# Designing a minibinder against an EVE domain protein

The target is an EVE domain-containing protein from a Candidatus Bathyarchaeota archaeon, and the sequence shown may be one domain of it.

Target sequence: MVQLSNSGVKYWRITVDHPIQTDDTFEYKSLILGDWLRHDYISIGDENPEQASRKRFNEMQNGDKIAVVVDGCLWAVGEIKGFVHRIERKPLHSVRRNVIWYKIARAKLDCFDVPLKTKLANPNTVMSINEKDWNKIVEQLYTKCPEI

The starting design is a 63-residue minibinder: MKRKYRIFIFQFYSKNKKDQKILFLTDDNFILVYEKNGKKTVEKGNIDKTTEEIIEILKKLRK

This is the structural model for those sequences.
Amino acid sequence: MVQLSNSGVKYWRITVDHPIQTDDTFEYKSLILGDWLRHDYISIGDENPEQASRKRFNEMQNGDKIAVVVDGCLWAVGEIKGFVHRIERKPLHSVRRNVIWYKIARAKLDCFDVPLKTKLANPNTVMSINEKDWNKIVEQLYTKCPEI
Amino acid sequence: MKRKYRIFIFQFYSKNKKDQKILFLTDDNFILVYEKNGKKTVEKGNIDKTTEEIIEILKKLRK
């Protein structure tokens, strides 16, 4: 028995929030997600700094694991690599953390069984997940993208 | 020597598939394909701009 994964490493799921509902919600979310995957970061809006997801975003530590799930589909797994920082003069999605991506998808991976998909579809932008669910996410990603 | 090139595909479907969008995203460009009133439309642009700038470009093209 080894409990090294429980010694302070946490597991998170993040989705792409949209702070303002517009006709361009799909384009905005997709461009943001694409930017994360291309440039090795995650972000959250700064409009509601007291909301639970913003607090969770700030609580992440280097080495914590992160899964990107959008509309019930897996896009990436990786780890937090940097401190929270703010991009000045960016009106939306200005709070960032750098990441190291272990694997990324180039198209959505609808890989989850229904119970896990339902759990990961939580409306909160940032949620903690347990190690069991993290291990299942990783297994499903590698099964669907074995060449990576 | 070849540069690694990444293509990402994002898709949106409405409840009855009347509003469908596909965004192809490369390191240099975006291509947005959607159907409106039965008409397929293709919009393209450079991705070296900010997300906000790209959204404004897309809004102007749709007018």

The site centers on a helical stretch of the target, where the hydrophobic F26, Y28, L31 and L37 lie among the charged E27, D35 and R38. The acidic loop residues D23 and D24 border it, as does a segment running from I104 to A107. The binder approaches with its first three strands and a helix.

Every structure and every effect of a sequence change described here is computed, not measured. Each step alters the best design so far, called the baseline, and is compared with it. Changes always refer to binder residues.

## 1. F12K

In silico, the F12K variant's affinity improves over the baseline. On the binder's first strand, F12 rests against target F26, and lysine keeps that contact. Its long aliphatic stem can cover a ring while leaving the charge in water, but the contacts do not explain the gain. F12K is carried forward.

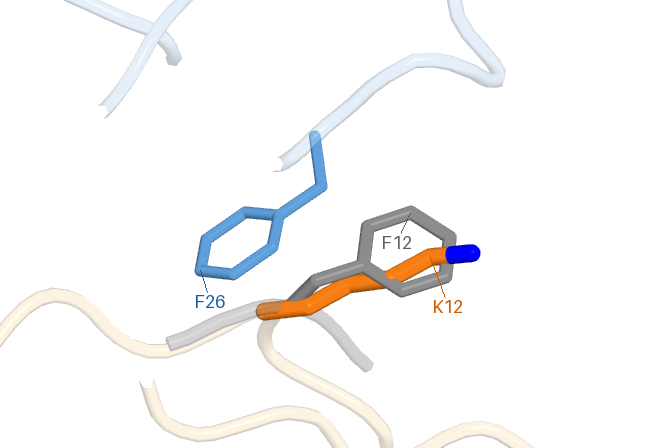
F12K beside target F26, with the old side chain in gray, the new one in orange and target residues in blue. Only one of the repeated predictions is pictured each time, with dashes for its possible hydrogen bonds; the text follows the consensus of the predictions, so the two can differ.

## 2. Y5R+T51V

Variant Y5R+T51V, scored against the target, shows a predicted gain in affinity. Binder loop position 5 makes no steady contact before or after. In the binder's helix, valine touches target Y28, L31 and I32, just as threonine does. Replacing a hydroxyl with a methyl may suit these nonpolar neighbors, though neither change is tested alone. Both enter the baseline.

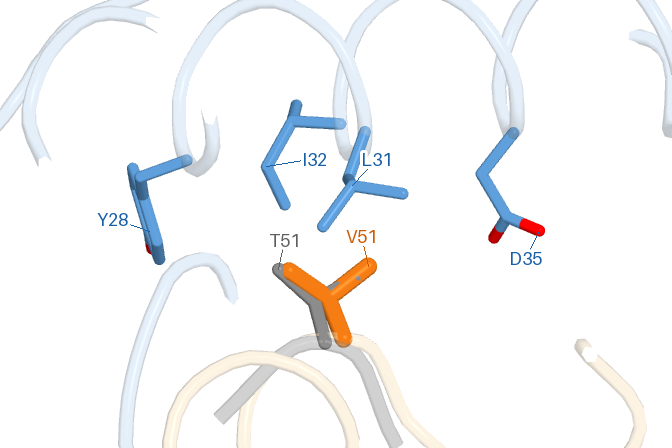
T51V with target Y28, L31, I32 and D35.

## 3. R3K+T26S

The computed binding call for R3K+T26S is essentially no change. Both are conservative swaps in binder loops. Position 3 has no lasting contact as either residue, and position 26 only grazes target R38 as threonine or serine. Little interface is at stake, which fits the result, and the baseline stays.

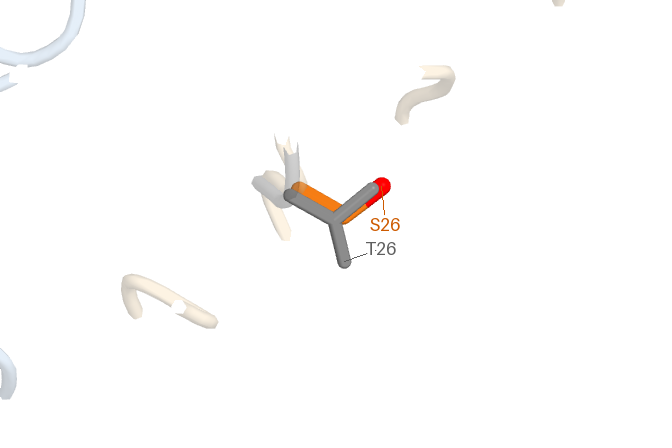
T26S, with no target residue close enough to be drawn.

## 4. R3K+K21R+I55L

Predicted affinity for R3K+K21R+I55L declines relative to the baseline. Position 3 remains out of contact. On the binder's second strand, arginine keeps K21's packing against target F26 and E27 and its salt bridge to E27, but loses a hydrogen bond to the backbone of target D23. In the helix, leucine retains I55's contacts with target E27, Y28 and L31 but no longer reaches D24.

Binder V51 also leaves target Y28, while binder R62 gains a salt bridge to D23. Leucine's different branching may disturb the helix's fit, but the blame cannot be assigned to one change. None is kept.

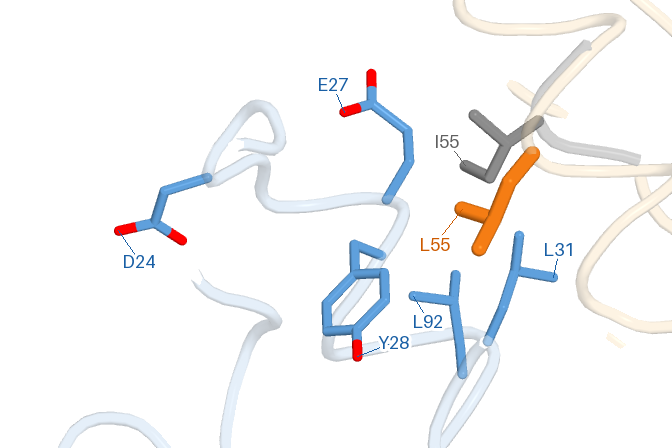
I55L with target D24, E27, Y28, L31 and L92.

## 5. F8Y+I9V

Variant F8Y+I9V shows a modelled loss in affinity. On the first strand, tyrosine occupies the same place as F8, against target L37, R38, I104 and R106. Valine preserves I9's backbone hydrogen bond with target R106 but gives up its packing on A107. Binder R6 loses its packing on target R38, although binder I47 picks up R38 and binder K59 and R62 gain contacts with D24.

A hydroxyl in a largely nonpolar spot may be costly, as may the shorter side chain at 9. The baseline is unchanged.

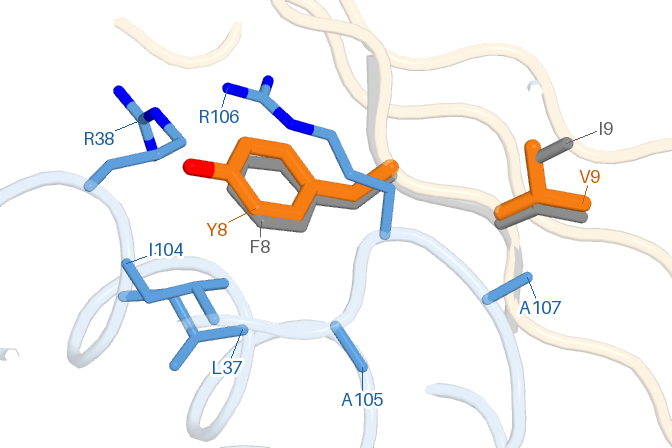
F8Y+I9V with target L37, R38 and I104 through A107.

## 6. F8V+D27E

The predicted binding call for F8V+D27E is a large loss. No reliable bound arrangement emerges, so there are no new contacts to read. In the baseline, binder loop residue D27 only brushes target R38, whereas F8 lies against L37, R38, I104 and R106. Valine is probably too small to fill that space, making it the likelier cause. Both changes are dropped.

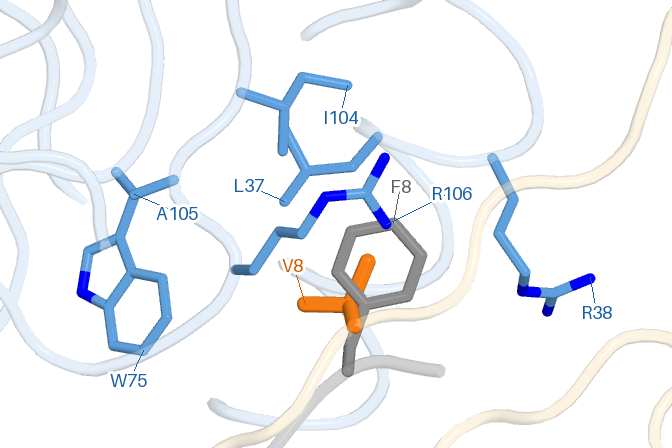
F8V with target L37, R38, W75, I104, A105 and R106.

## 7. K21R+L23I

In silico, the K21R+L23I variant's affinity falls far below the baseline. Arginine keeps the hydrogen bond to target D23 and the salt bridge to E27, though it no longer packs on E27. Nearby on the second strand, L23 touches target F26, S30 and L31, and isoleucine trades S30 for E27.

Binder L32, V51 and I55 lose contacts with target E27, Y28 and D24, respectively. Binder L25 gains L31, and binder Y34 forms a hydrogen bond to E27. This reshuffling suggests that branching close to the backbone at 23 may shift how the binder sits. The variant is set aside.

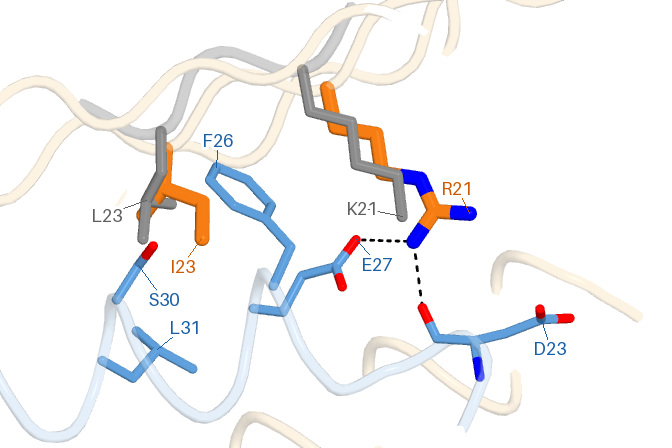
K21R+L23I with target D23, F26, E27, S30 and L31.

## 8. K21R+L32Y+L58F

Variant K21R+L32Y+L58F, scored against the target, gives a predicted gain in affinity. Arginine keeps all of K21's contacts and adds a salt bridge to target D23. On the third strand, tyrosine packs on target E27 as L32 does, and also donates a hydrogen bond to it. In the helix, F58 takes over L58's contact with E27.

Elsewhere, binder R62 gains salt bridges to target D23 and D24, and binder L25 moves from G34 to L31. Binder R6 and L23 lose packing on R38 and F26, respectively.

Surrounding a glutamate with rings, a donor and a positive charge plausibly helps. However, K21R also appears in two losing variants, so it cannot simply be credited with the gain. All three changes are carried forward.

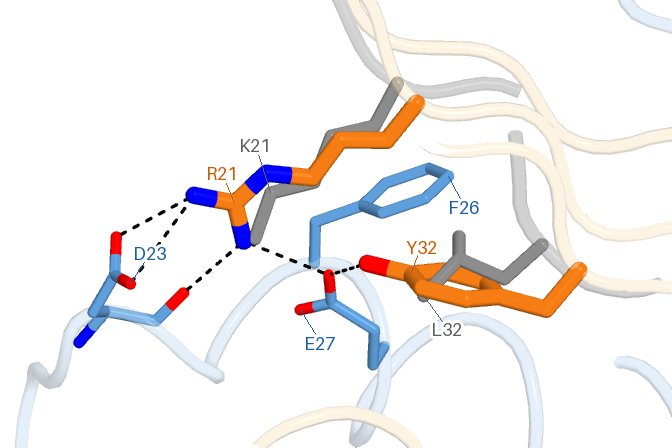
K21R+L32Y with target D23, F26 and E27.

## 9. K12W+V51N

The computed binding call for K12W+V51N is a gain. Tryptophan replaces lysine against target F26, offering a broad ring surface. Asparagine gives up V51's contact with target Y28, keeps L31 and forms a hydrogen bond to D35. Binder L23 loses touch with target S30.

Position 51 evidently need not be hydrophobic, perhaps because it lies between nonpolar residues and an acid. Either change could drive the gain, and both join the baseline.

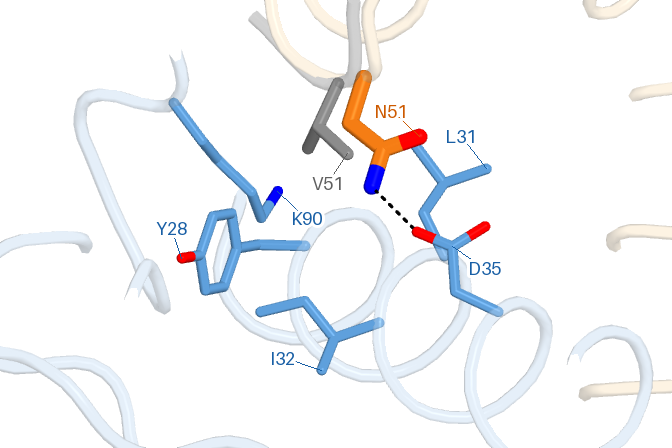
V51N with target Y28, L31, I32, D35 and K90.

## 10. I47E+R62Y

Modelled affinity for I47E+R62Y drops sharply relative to the baseline. The complex cannot be placed with confidence. In the baseline, binder loop residue I47 makes only glancing contact with target R38, while R62, in the helix, forms salt bridges with D24 and E27. Tyrosine cannot supply that positive charge, a plausible cause, although the added glutamate may also matter. Neither change is kept.

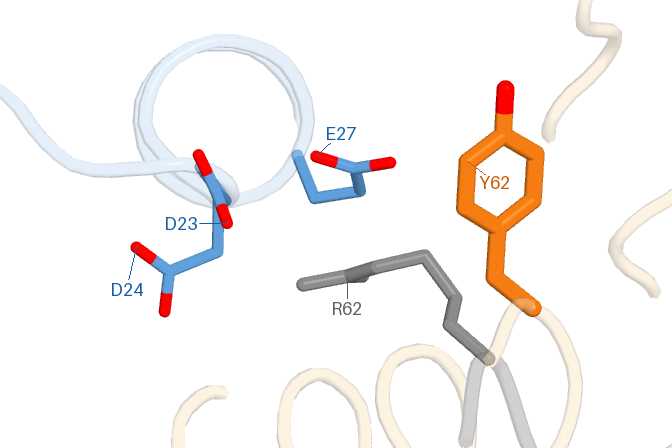
R62Y with target D23, D24 and E27.

## 11. R6K+R21A

Variant R6K+R21A shows a large predicted loss in affinity. Binder loop residue R6 hydrogen bonds to the backbones of target L37 and R38 and lies against R106, despite their like charges. Lysine holds no steady contact there, suggesting that arginine's forked hydrogen-bonding group matters beyond its charge. Alanine at 21 still touches target F26 but loses the bond to D23 and all contact with E27. Two polar anchors go at once, and the baseline stays.

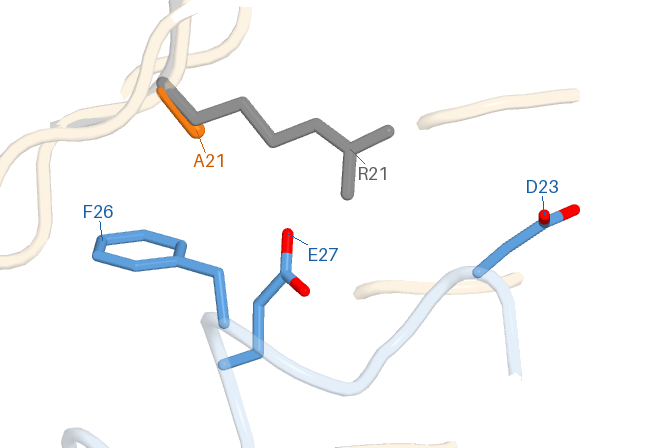
R21A with target D23, F26 and E27.

## 12. L23M+L25I

The predicted binding call for L23M+L25I is a large loss. Both second-strand leucines rest on target L31 in the baseline. Methionine turns to target F26 and S30 instead, and isoleucine only skims S30 and G34. The strand thus loses its hold on L31, which suggests that shape matters here as well as hydrophobicity. The leucines remain.

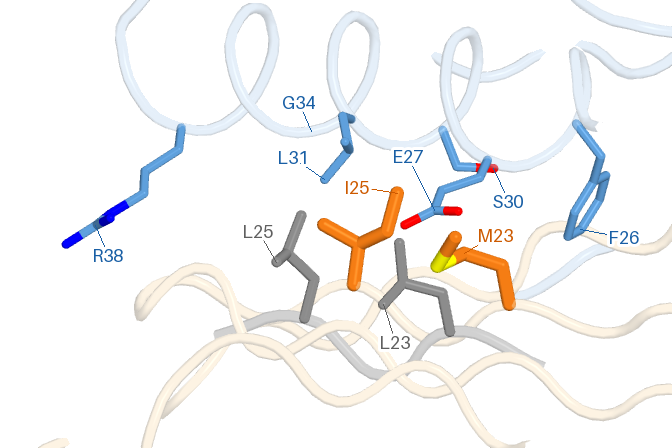
L23M+L25I with target F26, E27, S30, L31, G34 and R38.

## 13. L25V

In silico, the L25V variant's affinity declines relative to the baseline. Valine leaves target L31 and touches R38, while binder L23 regains target F26. This single change isolates position 25. Like isoleucine, valine branches next to the backbone, and it seems to lack leucine's reach toward L31. It is not kept.

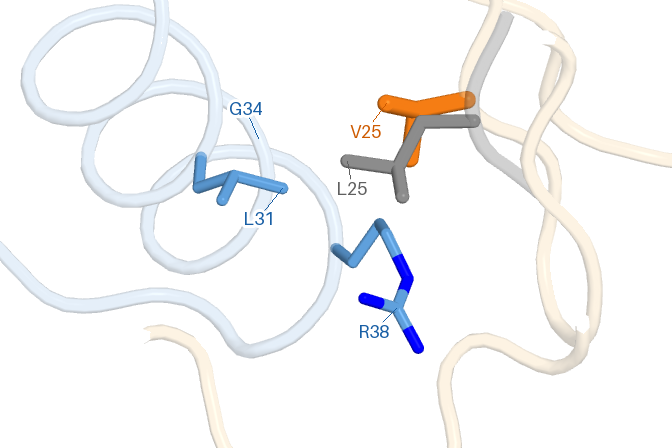
L25V with target L31, G34 and R38.

## 14. R21E+K59R

Variant R21E+K59R, scored against the target, shows a large predicted loss in affinity. Glutamate keeps contact with target F26, but loses the bond to D23 and puts a negative charge beside E27, where there was a salt bridge. In the helix, arginine preserves K59's salt bridge to target D24 without its packing. Binder L23 again picks up F26. Charge repulsion at 21 is the likelier cause, and both changes are discarded.

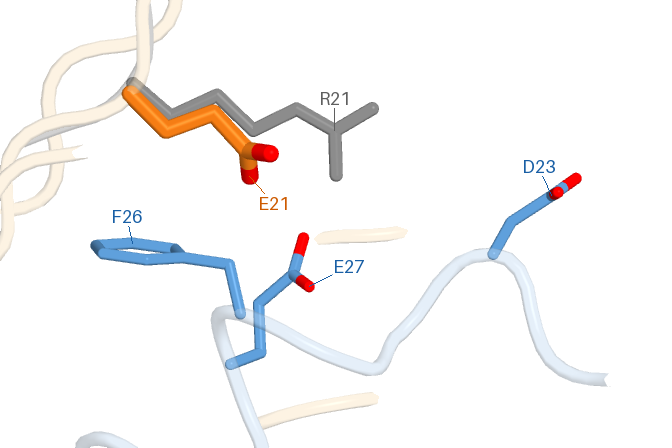
R21E with target D23, F26 and E27.

## 15. L25V+K59V

The computed binding call for L25V+K59V is a loss. Valine at 25 again exchanges target L31 for R38. Valine at 59 cannot form K59's salt bridge and scarcely reaches target D24. Since L25V alone gives a loss of the same broad size, the cost of removing this bridge is unclear. The baseline stands.

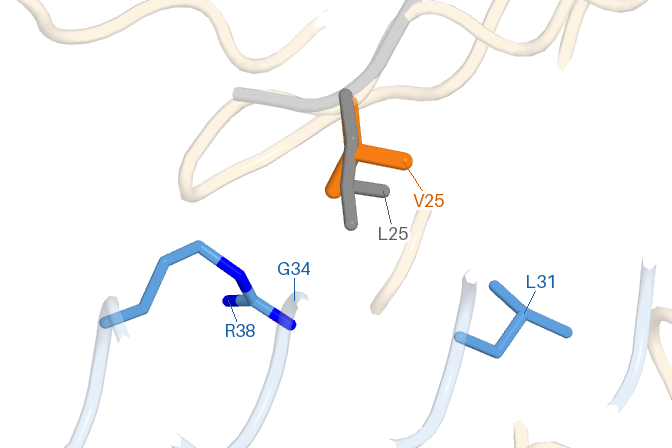
L25V with target L31, G34 and R38.

## 16. R6A+F10E+N51L

Predicted affinity for R6A+F10E+N51L falls far below the baseline. No trustworthy complex is obtained. Alanine cannot make R6's hydrogen bonds to the target backbone, and leucine cannot make N51's to target D35. On the first strand, F10 nestles among target F26, S30, L33 and W75, where a buried glutamate would probably be costly. Any of the three could contribute, and none is adopted.

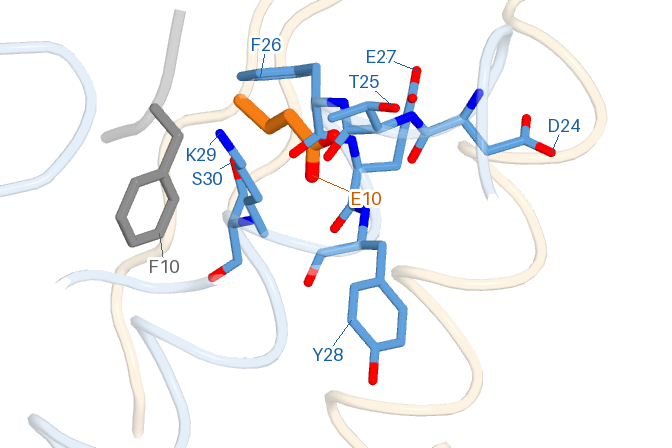
F10E, laid onto the earlier design's pose, with target D24 through S30.

## The final design and what the target wants

The best design is the one from step 9: MKRKRRIFIFQWYSKNKKDQRILFLTDDNFIYVYEKNGKKTVEKGNIDKTNEEIIEIFKKLRK

It differs from the start by Y5R+F12W+K21R+L32Y+T51N+L58F. Its predicted binding is far better than the starting design's, and its interface is modelled with confidence.

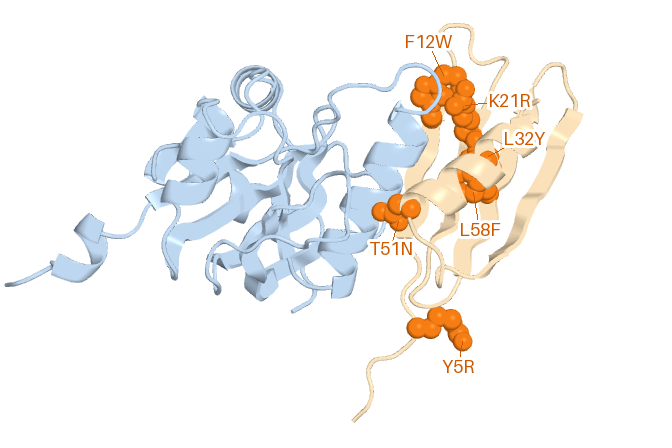
The whole final complex, with the target in pale blue, the binder in pale orange and the side chains that differ from the start as orange spheres.

The predictions favor a hydrophobic center of well-fitted side chains. Binder F8 covers target L37 and I104, binder F10 meets F26, L33 and W75, and binder L23, L25, I54 and I55 gather on L31. Position 12 can cover target F26 with lysine or tryptophan. Only leucine at 25 has its advantage shown by a single change among these L31 contacts, and most other preferences are inferred from combinations.

Around that center, the predictions favor positive charges and hydrogen-bond donors. Binder R21, K59 and R62 face the target's acidic cluster of D23, D24 and E27, with binder Y32 and F58 flanking E27. Binder N51 reaches target D35, while binder R6 and the backbone of I9 bond to the target's main chain.

The modelled results argue against shrinking the ring at 8, placing acids at 10 or 21, and removing the arginines at 6, 21 or 62. They also discourage swapping the leucines at 23 and 25, even for similar hydrophobic residues.